# Reshaping a nanobody against a Corynebacterium L,D-transpeptidase

The nanobody covered a patch of helices and loops on its target, an L,D-transpeptidase family protein from Corynebacterium. Aliphatic and aromatic side chains shared this surface with prolines and scattered acidic groups.

Target sequence: MIQRHLEGVPVPFPRNVEIHDRVGATGPTTEADVIETVNAALHEWNLTPDGRLVHNPCPPHARACVDVDNRLAWLQEDGRITAGPVPTTTGMPGYETPRGEFTVQRKVRDEISYVFDNEPMPFSVYFTTTGVAFHEGDLTQDSHGCIHLSHQDAVHFFDVLEPNDIVVTI

Starting nanobody: EVQLQESGGGLVQAGGSLRLSCAASGSISSSDVRGWYRQAPGKQREVVAVIIFIGITLYVDSVKGRFTISRDNAKNTVYLQMNSLKPEDTAVYYCNVLRLTDKPKDEWGKGTLVTVSS

A model of the two together, with the target as the first chain:
């Protein structure tokens, strides 16, 4: 089983891509098999080899986008990607990140989640009225619905997104 | 031109752990694929784990759940954390840089020996 890991930390994918002996095949997995497997995985995840989206599934009016299944997020202006895609984690089973179109409600730089064990939520950008936000968080674990970002990406999203900006989760 | 240097190999008892490091000198693109391969005596070199530019990782089945690949871009270094080692993990471990451009090209380290005793 091939697992997608974010730089220095493991993050499970919703879809597993395996570098695996083919059914009935013998012999070792080679560089050629790696190339084929990596290209197939990138295609499945909507990525070019240099980390850009192959296809932008997000409507042009959205300022921020989240691909929940592929665990990617990005910023855009009039359909042009201005930052990302970057890795994310989203809500775990039972606490799924809502899909749809939302607007940024408010921003809190040094937020704390009192509902979930006083978890720090640095650089929170809320986009639902029910408490779902982008924030800096652990990219090795799914959340209770929020969009976890690395420190650098969370700061960037926080600096760029403003109230009333449109957020689309797909 | 890139030079790769592995370190961290050695002798360890079954069930033990080792951490391999692969430092790169020279120009590495963020889009280059970094990986670990191994070659046991009398066998062909095979992939162990690969890490792609945004942190996507791939593992062969025999090491899943036991090995973790990671990288530190500031140090231009890739790591392989090997846990729950088995005698069949005994091999020379090589790090690799694979370029997925128009003409795929790879660069290899000299290798580091890992011996797992039963």
């Amino acid at each position: 089983m091939i697992q997608r890991h974010l730089e220095g930390v493991p993050v499970p994918f919703p879809r597993n891509v395996e570098i695996h002996d083919r059914v009935g095949a013998t012999g070792p997995t080679t560089e050629a098999d790696v190339i084929e497997t990596v290209n197939a995985a990138l295609h499945e995840w909507n990525l070019t080899p240099d980390g850009r989206l192959v296809h932008n599934p997000c409507p042009p009016h959205a300022r921020a986008c989240v691909d929940v299944d592929n665990r990617l997020a990005w910023l855009q202006e009039d359909g042009r990607i201005t930052a990302g895609p970057v890795p994310t984690t989203t809500g775990m089973p039972g606490y799924e990140t809502p899909r749809g179109e939302f607007t940024v409600q408010r921003k809190v730089r040094d937020e704390i989640s009192y509902v979930f064990d006083n978890e720090p939520m640095p650089f929170s950008v809320y986009f639902t009225t029910t408490g779902v936000a982008f924030h800096e968080g652990d990219l090795t674990q799914d959340s209770h619905g929020c969009i976890h970002l690395s420190h650098q990406d969370a700061v960037h999203f926080f600096d760029v997104l403003e109230p009333n900006d449109i957020v689309v989760t797909i | 031109e890139v030079q790769l240097q592995e370190s961290g190999g050695g002798l360890v008892q079954a069930g033990g752990s080792l951490r391999l490091s692969c430092a790169a000198s020279g120009s590495i693109s963020s889009s280059d694929v970094r990986g670990w391969y191994r070659q046991a005596p009398g066998k062909q070199r095979e992939v162990v784990a690969v890490i792609i530019f945004i942190g996507i990782t791939l593992y062969v089945d025999s090491v899943k759940g036991r090995f973790t690949i990671s990288r530190d871009n500031a140090k231009n270094t890739v790591y392989l954390q090997m846990n729950s080692l088995k005698p069949e993990d005994t091999a020379v471990y090589y790090c690799n840089v694979l370029r997925l451009t128009d003409k795929p090209k790879d660069e290899w380290g000299k290798g580091t020996l890992v011996t797992v005793s039963s």

Residues are numbered sequentially along each chain, without an antibody numbering scheme. All structures and outcomes were computed, with each change judged from a predicted interface rather than an experiment.

At the start, binder Ile52, Leu98 and Leu100 lay along the target helix bearing Val34, Ile35 and Val38, while binder Ile56 met target Phe13 and Trp45. In the framework, Trp108 rested against target Glu31 and Lys64 formed a salt bridge with target Glu18.

## T101N/P104N

Predicted binding was stronger with T101N/P104N in CDR3. Asn104 packed against target Ile35, which proline had only grazed, and Asn101 came just within reach of target Pro49. The pose shifted, bringing binder Ile54 onto target Phe13. Removing proline may have let the loop settle, though neither substitution was tested alone. This mutant became the working design.

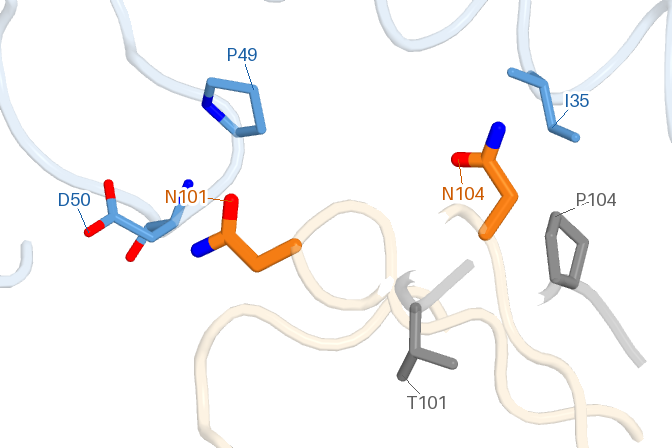
P104N and T101N near target Ile35, Pro49 and Asp50, with old side chains gray, new ones orange and target residues blue. These views use one predicted model apiece and draw its polar contacts as dashes; the discussion ignores those that don't recur across predictions.

## V33F/L58N

V33F/L58N brought a large predicted loss and left no reliable pose. Binder Leu58 had packed against target Val17, Ile19 and Thr37, while Val33 brushed target Val38. Asparagine probably suited that mostly nonpolar patch poorly, although the bulky phenylalanine could also have interfered.

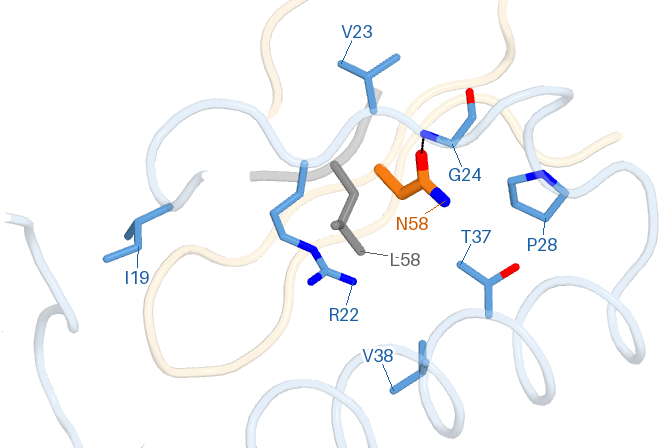
L58N among target Ile19, Thr37 and Val38.

## F53Y/L58E

Predicted affinity decreased sharply with F53Y/L58E, and the nanobody could not be placed with confidence. Binder Phe53 had lain against target Gly51, where an added hydroxyl might not fit. Leu58 again gave way to a polar residue, suggesting a need for hydrophobic bulk beside target Val17 and Ile19.

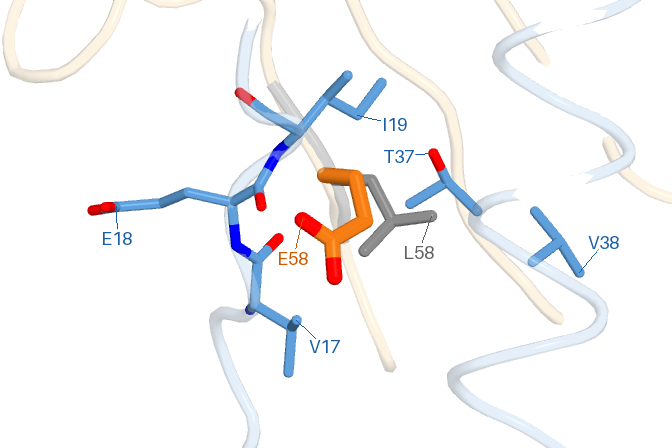
L58E laid onto the earlier pose, near target Val17, Glu18 and Ile19.

## T57Y/Y59H/D106H

T57Y/Y59H/D106H was predicted to be tolerated, with essentially no change, and was not kept. Tyr57 gave up threonine's hydrogen bonds to target Asn16 and Val17, and position 59 still had no steady partner. His106 removed a negative charge beside target Glu31. That relief may have offset the lost bonds and the packing shed as the pose moved.

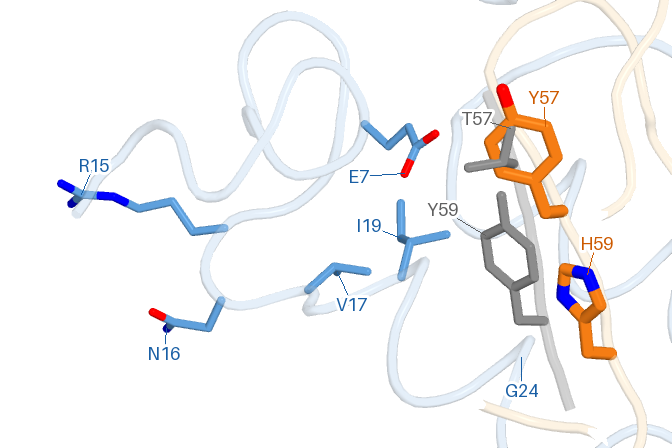
T57Y and Y59H with target Asn16, Val17, Ile19 and Gly24.

## S31N/I54A/L100Y/N101S

Modelled binding was far weaker after S31N/I54A/L100Y/N101S. Binder Ile54 had packed against target Phe13, and Leu100 against target Ile35, Val38 and Pro49; the other positions had made only glancing contacts. Shrinking one hydrophobic side chain while enlarging another may have spoiled the fit, but no dependable pose remained to show how.

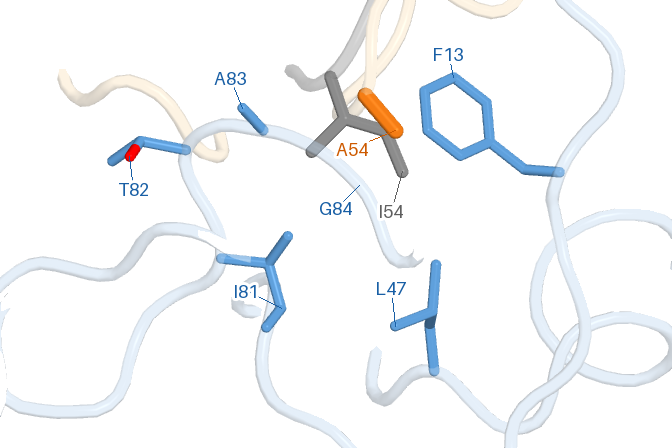
I54A superimposed on the earlier pose, beside target Phe13 and Leu47.

## I54P/N101T/K105P

I54P/N101T/K105P was predicted to be damaging, and the pose became uncertain. The mutant replaced the isoleucine that met target Phe13 and the asparagine near target Pro49. Binder Lys105 had no lasting contact, but proline restricts the backbone and could have distorted either loop.

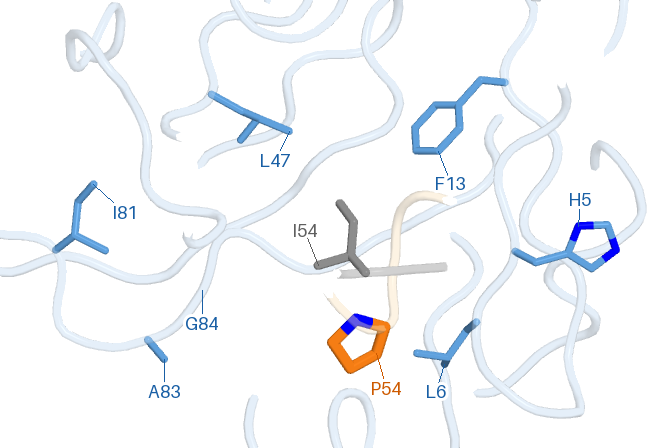
I54P near target Phe13 and Leu47.

## I52L/F53I/I54F

I52L/F53I/I54F produced a large predicted gain. Phe54 left isoleucine's partner, target Phe13, for target Leu47, Gly51, Leu72, Pro85 and Pro87. Position 53 moved from target Gly51 to Asp50, and Leu52 loosened its contact with target Val38. An aromatic ring among leucines and prolines was a plausible source of the gain, though the substitutions came together. All were carried into the working design.

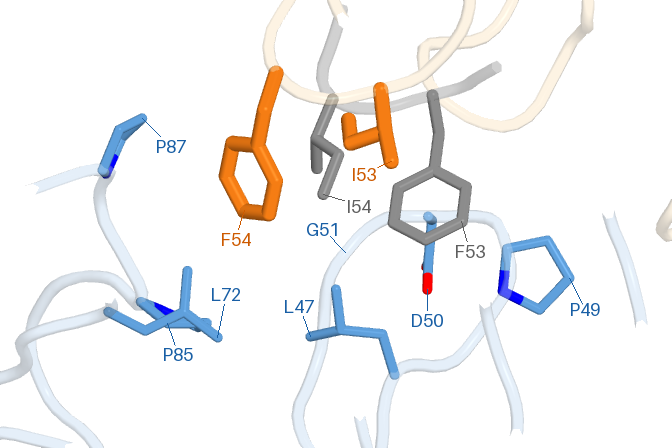
I54F and F53I with target Leu47, Asp50, Leu72, Pro85 and Pro87.

## G55H/T57N/L98W/L100Y

With G55H/T57N/L98W/L100Y, predicted affinity decreased steeply and no trustworthy pose emerged. Binder Leu98 and Leu100 had rested on target Ile35 and Pro49, respectively, whereas Gly55 and Thr57 contributed little contact. Large aromatics may have crowded the CDR3 surface, or replacing glycine may have strained CDR2.

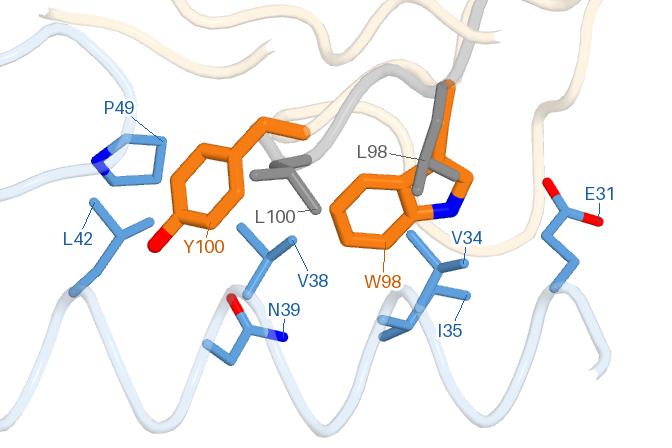
L100Y and L98W laid onto the earlier pose, facing target Ile35, Val38 and Pro49.

## S31N/I56R

S31N/I56R made predicted binding much weaker. Binder Ser31 had fitted against target Pro49 and Asp50, and Ile56 against target Phe13 and Trp45. Either a larger residue at the first site or a charge at the second could have been responsible, and the unresolved pose could not distinguish them.

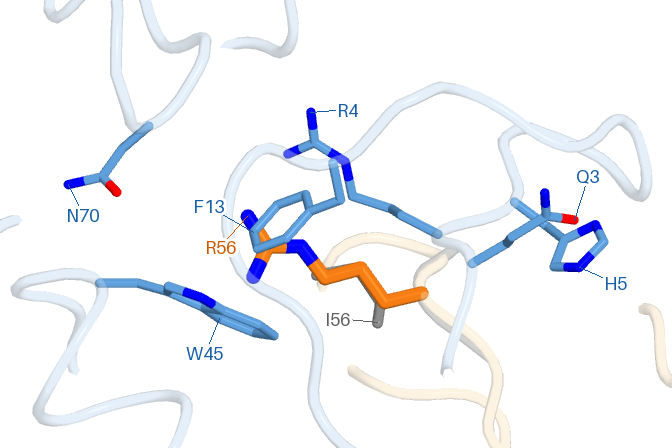
I56R placed on the earlier pose, near target Phe13, Trp45 and Asn70.

## T57F/N101T

A large predicted loss followed T57F/N101T. Phe57 found no steady partner where threonine had grazed target His5, and Thr101 only skimmed target Pro49, against which asparagine had packed. The shifted binder gained contact with target Val38 but lost some with Asp50 and Gly51, suggesting that a looser hold on that loop was costly.

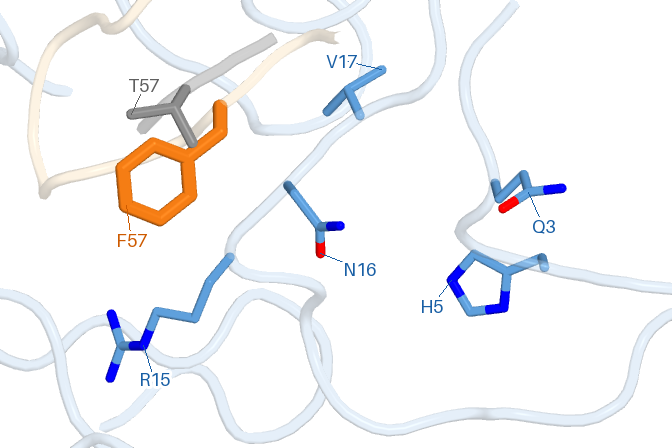
T57F near target His5, Asn16 and Val17.

## T57I/L98S

T57I/L98S was predicted to be highly damaging, leaving the binder's placement uncertain. Thr57 had hardly engaged target His5, but Leu98 had covered target Ile35. Small, polar serine probably could not replace that packing, although Ile57 may have contributed.

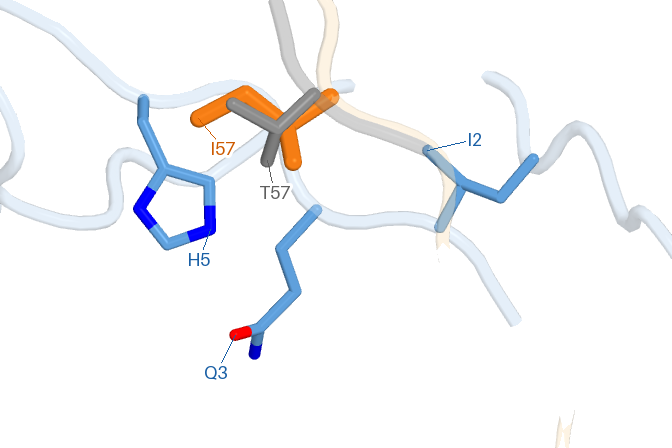
T57I overlaid on the earlier pose, with target Ile2, Gln3 and His5.

## G55L/D106K

Predicted binding became far weaker with G55L/D106K. Lys106 turned the repulsion with target Glu31 into a salt bridge, and Leu55 brushed target Arg22. However, the pose shifted and binder Phe54 lost target Gly51, among other rearrangements. The contacts did not clearly explain the loss; CDR2 may have needed glycine's flexibility.

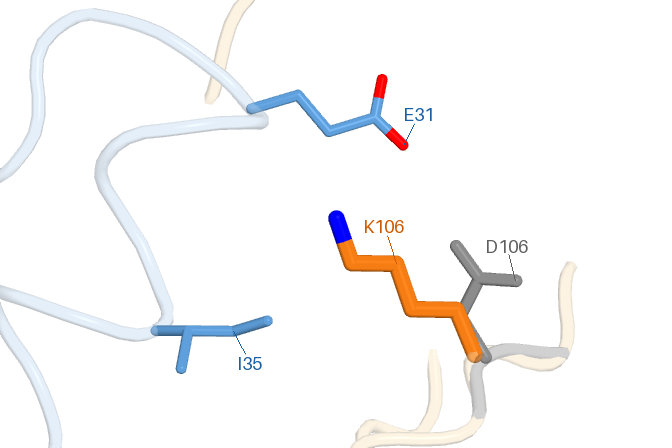
D106K beside target Glu31 and Ile35, with the old binder laid onto the new pose.

## F54V/G55A

Predicted affinity decreased with F54V/G55A. Val54 kept target Gly51 but no longer packed against target Leu47, Leu72, Pro85 or Pro87, while Ala55 lightly touched target Phe13. This supported a role for the ring at position 54, though glycine was also lost and the pose moved.

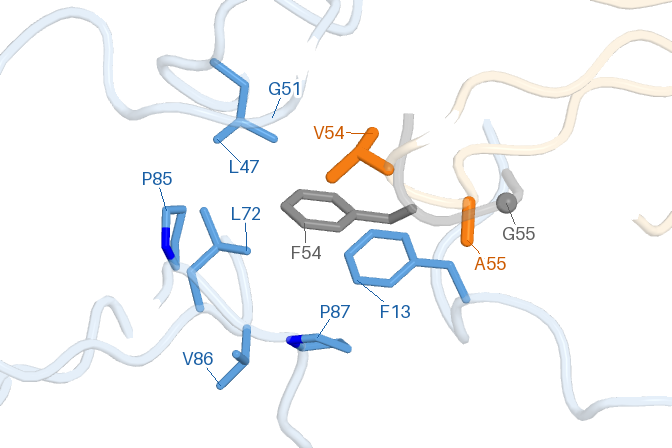
F54V and G55A with target Phe13, Leu47, Gly51, Leu72 and Pro87.

## S31N/I56F

S31N/I56F gave a large predicted loss, without a credible pose. Phenylalanine preserved the hydrophobic character of binder Ile56, which had met target Phe13 and Trp45. Suspicion therefore fell on the recurring S31N, beside target Pro49 and Asp50, although it was never tested alone.

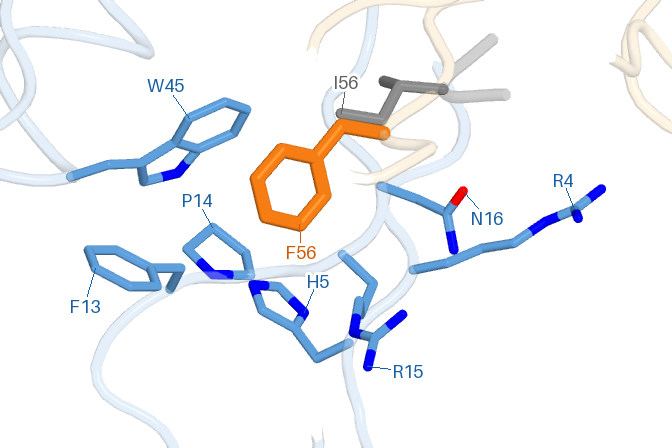
I56F near target Phe13 and Trp45.

## I56R/R99H/N101L/D106F

Predicted affinity increased greatly with I56R/R99H/N101L/D106F, which became the working design. Arg56 lost target Phe13 but kept Trp45 and hydrogen-bonded to the target backbone at Asn70 and Arg71. Leu101 extended its position's contact from target Pro49 to include Asp50. Phe106 removed the like charge beside target Glu31 and packed against both it and Ile35. Position 99 remained without a steady contact.

The pose shifted, breaking the backbone hydrogen bond between binder Val47 and target Thr29. No single substitution could take the credit, but arginine evidently could fit at position 56, making S31N the likelier culprit in S31N/I56R.

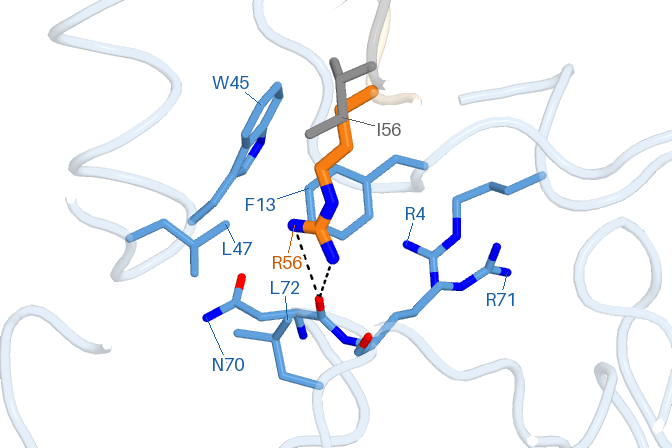
I56R with target Trp45, Asn70 and Arg71.

## R56Y/Y59N/L101A

R56Y/Y59N/L101A left predicted binding far weaker. Tyr56 retained target Trp45 but lacked arginine's hydrogen bonds, Asn59 lost the backbone hydrogen bond to target Ile19, and Ala101 no longer held target Pro49 or Asp50. New framework contacts with target Glu31 and Thr29 apparently could not compensate.

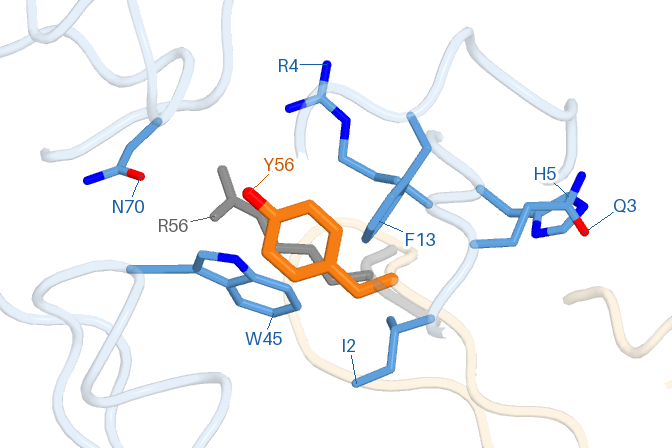
R56Y near target Phe13, Trp45 and Asn70.

## The resulting design

The best design was the mutant made by I56R/R99H/N101L/D106F. Relative to the start it carried I52L/F53I/I54F/I56R/R99H/T101L/P104N/D106F, with far stronger predicted binding and a confidently modelled interface.

Final sequence: EVQLQESGGGLVQAGGSLRLSCAASGSISSSDVRGWYRQAPGKQREVVAVILIFGRTLYVDSVKGRFTISRDNAKNTVYLQMNSLKPEDTAVYYCNVLHLLDKNKFEWGKGTLVTVSS

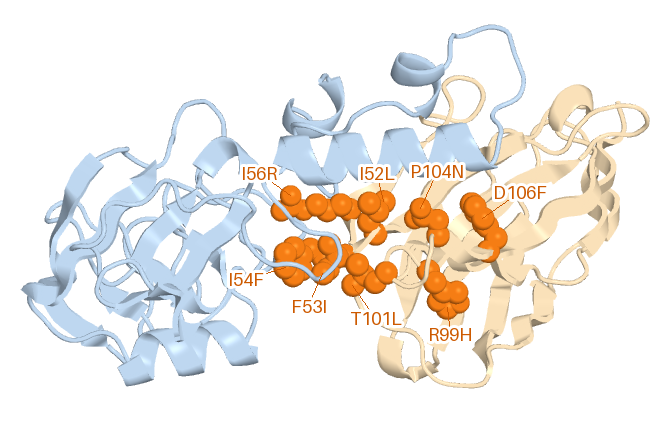
The final complex, with the target pale blue, the binder pale orange and side chains that differ from the start as orange spheres.

## What this target wanted from a binder

In CDR2, the predictions favored an aromatic ring at binder position 54 against target Leu47, Leu72 and Pro87, and leucine at 58 against target Val17 and Ile19. Arginine at 56 combined packing on target Trp45 with hydrogen bonds to the target backbone.

In CDR3, they favored leucines at 98, 100 and 101 across target Ile35, Val38 and Pro49, with Asn104 and an uncharged aromatic at 106 beside target Ile35. Framework Val47, Lys64 and Trp108 extended the interface to target Val34, Glu18 and Glu31, respectively.

The predictions argued against polar residues at binder position 58, large aromatics at 98 and 100, serine at 98, and replacing Ser31 or Gly55. Each preference was inferred from combined substitutions, so it may depend on the surrounding sequence.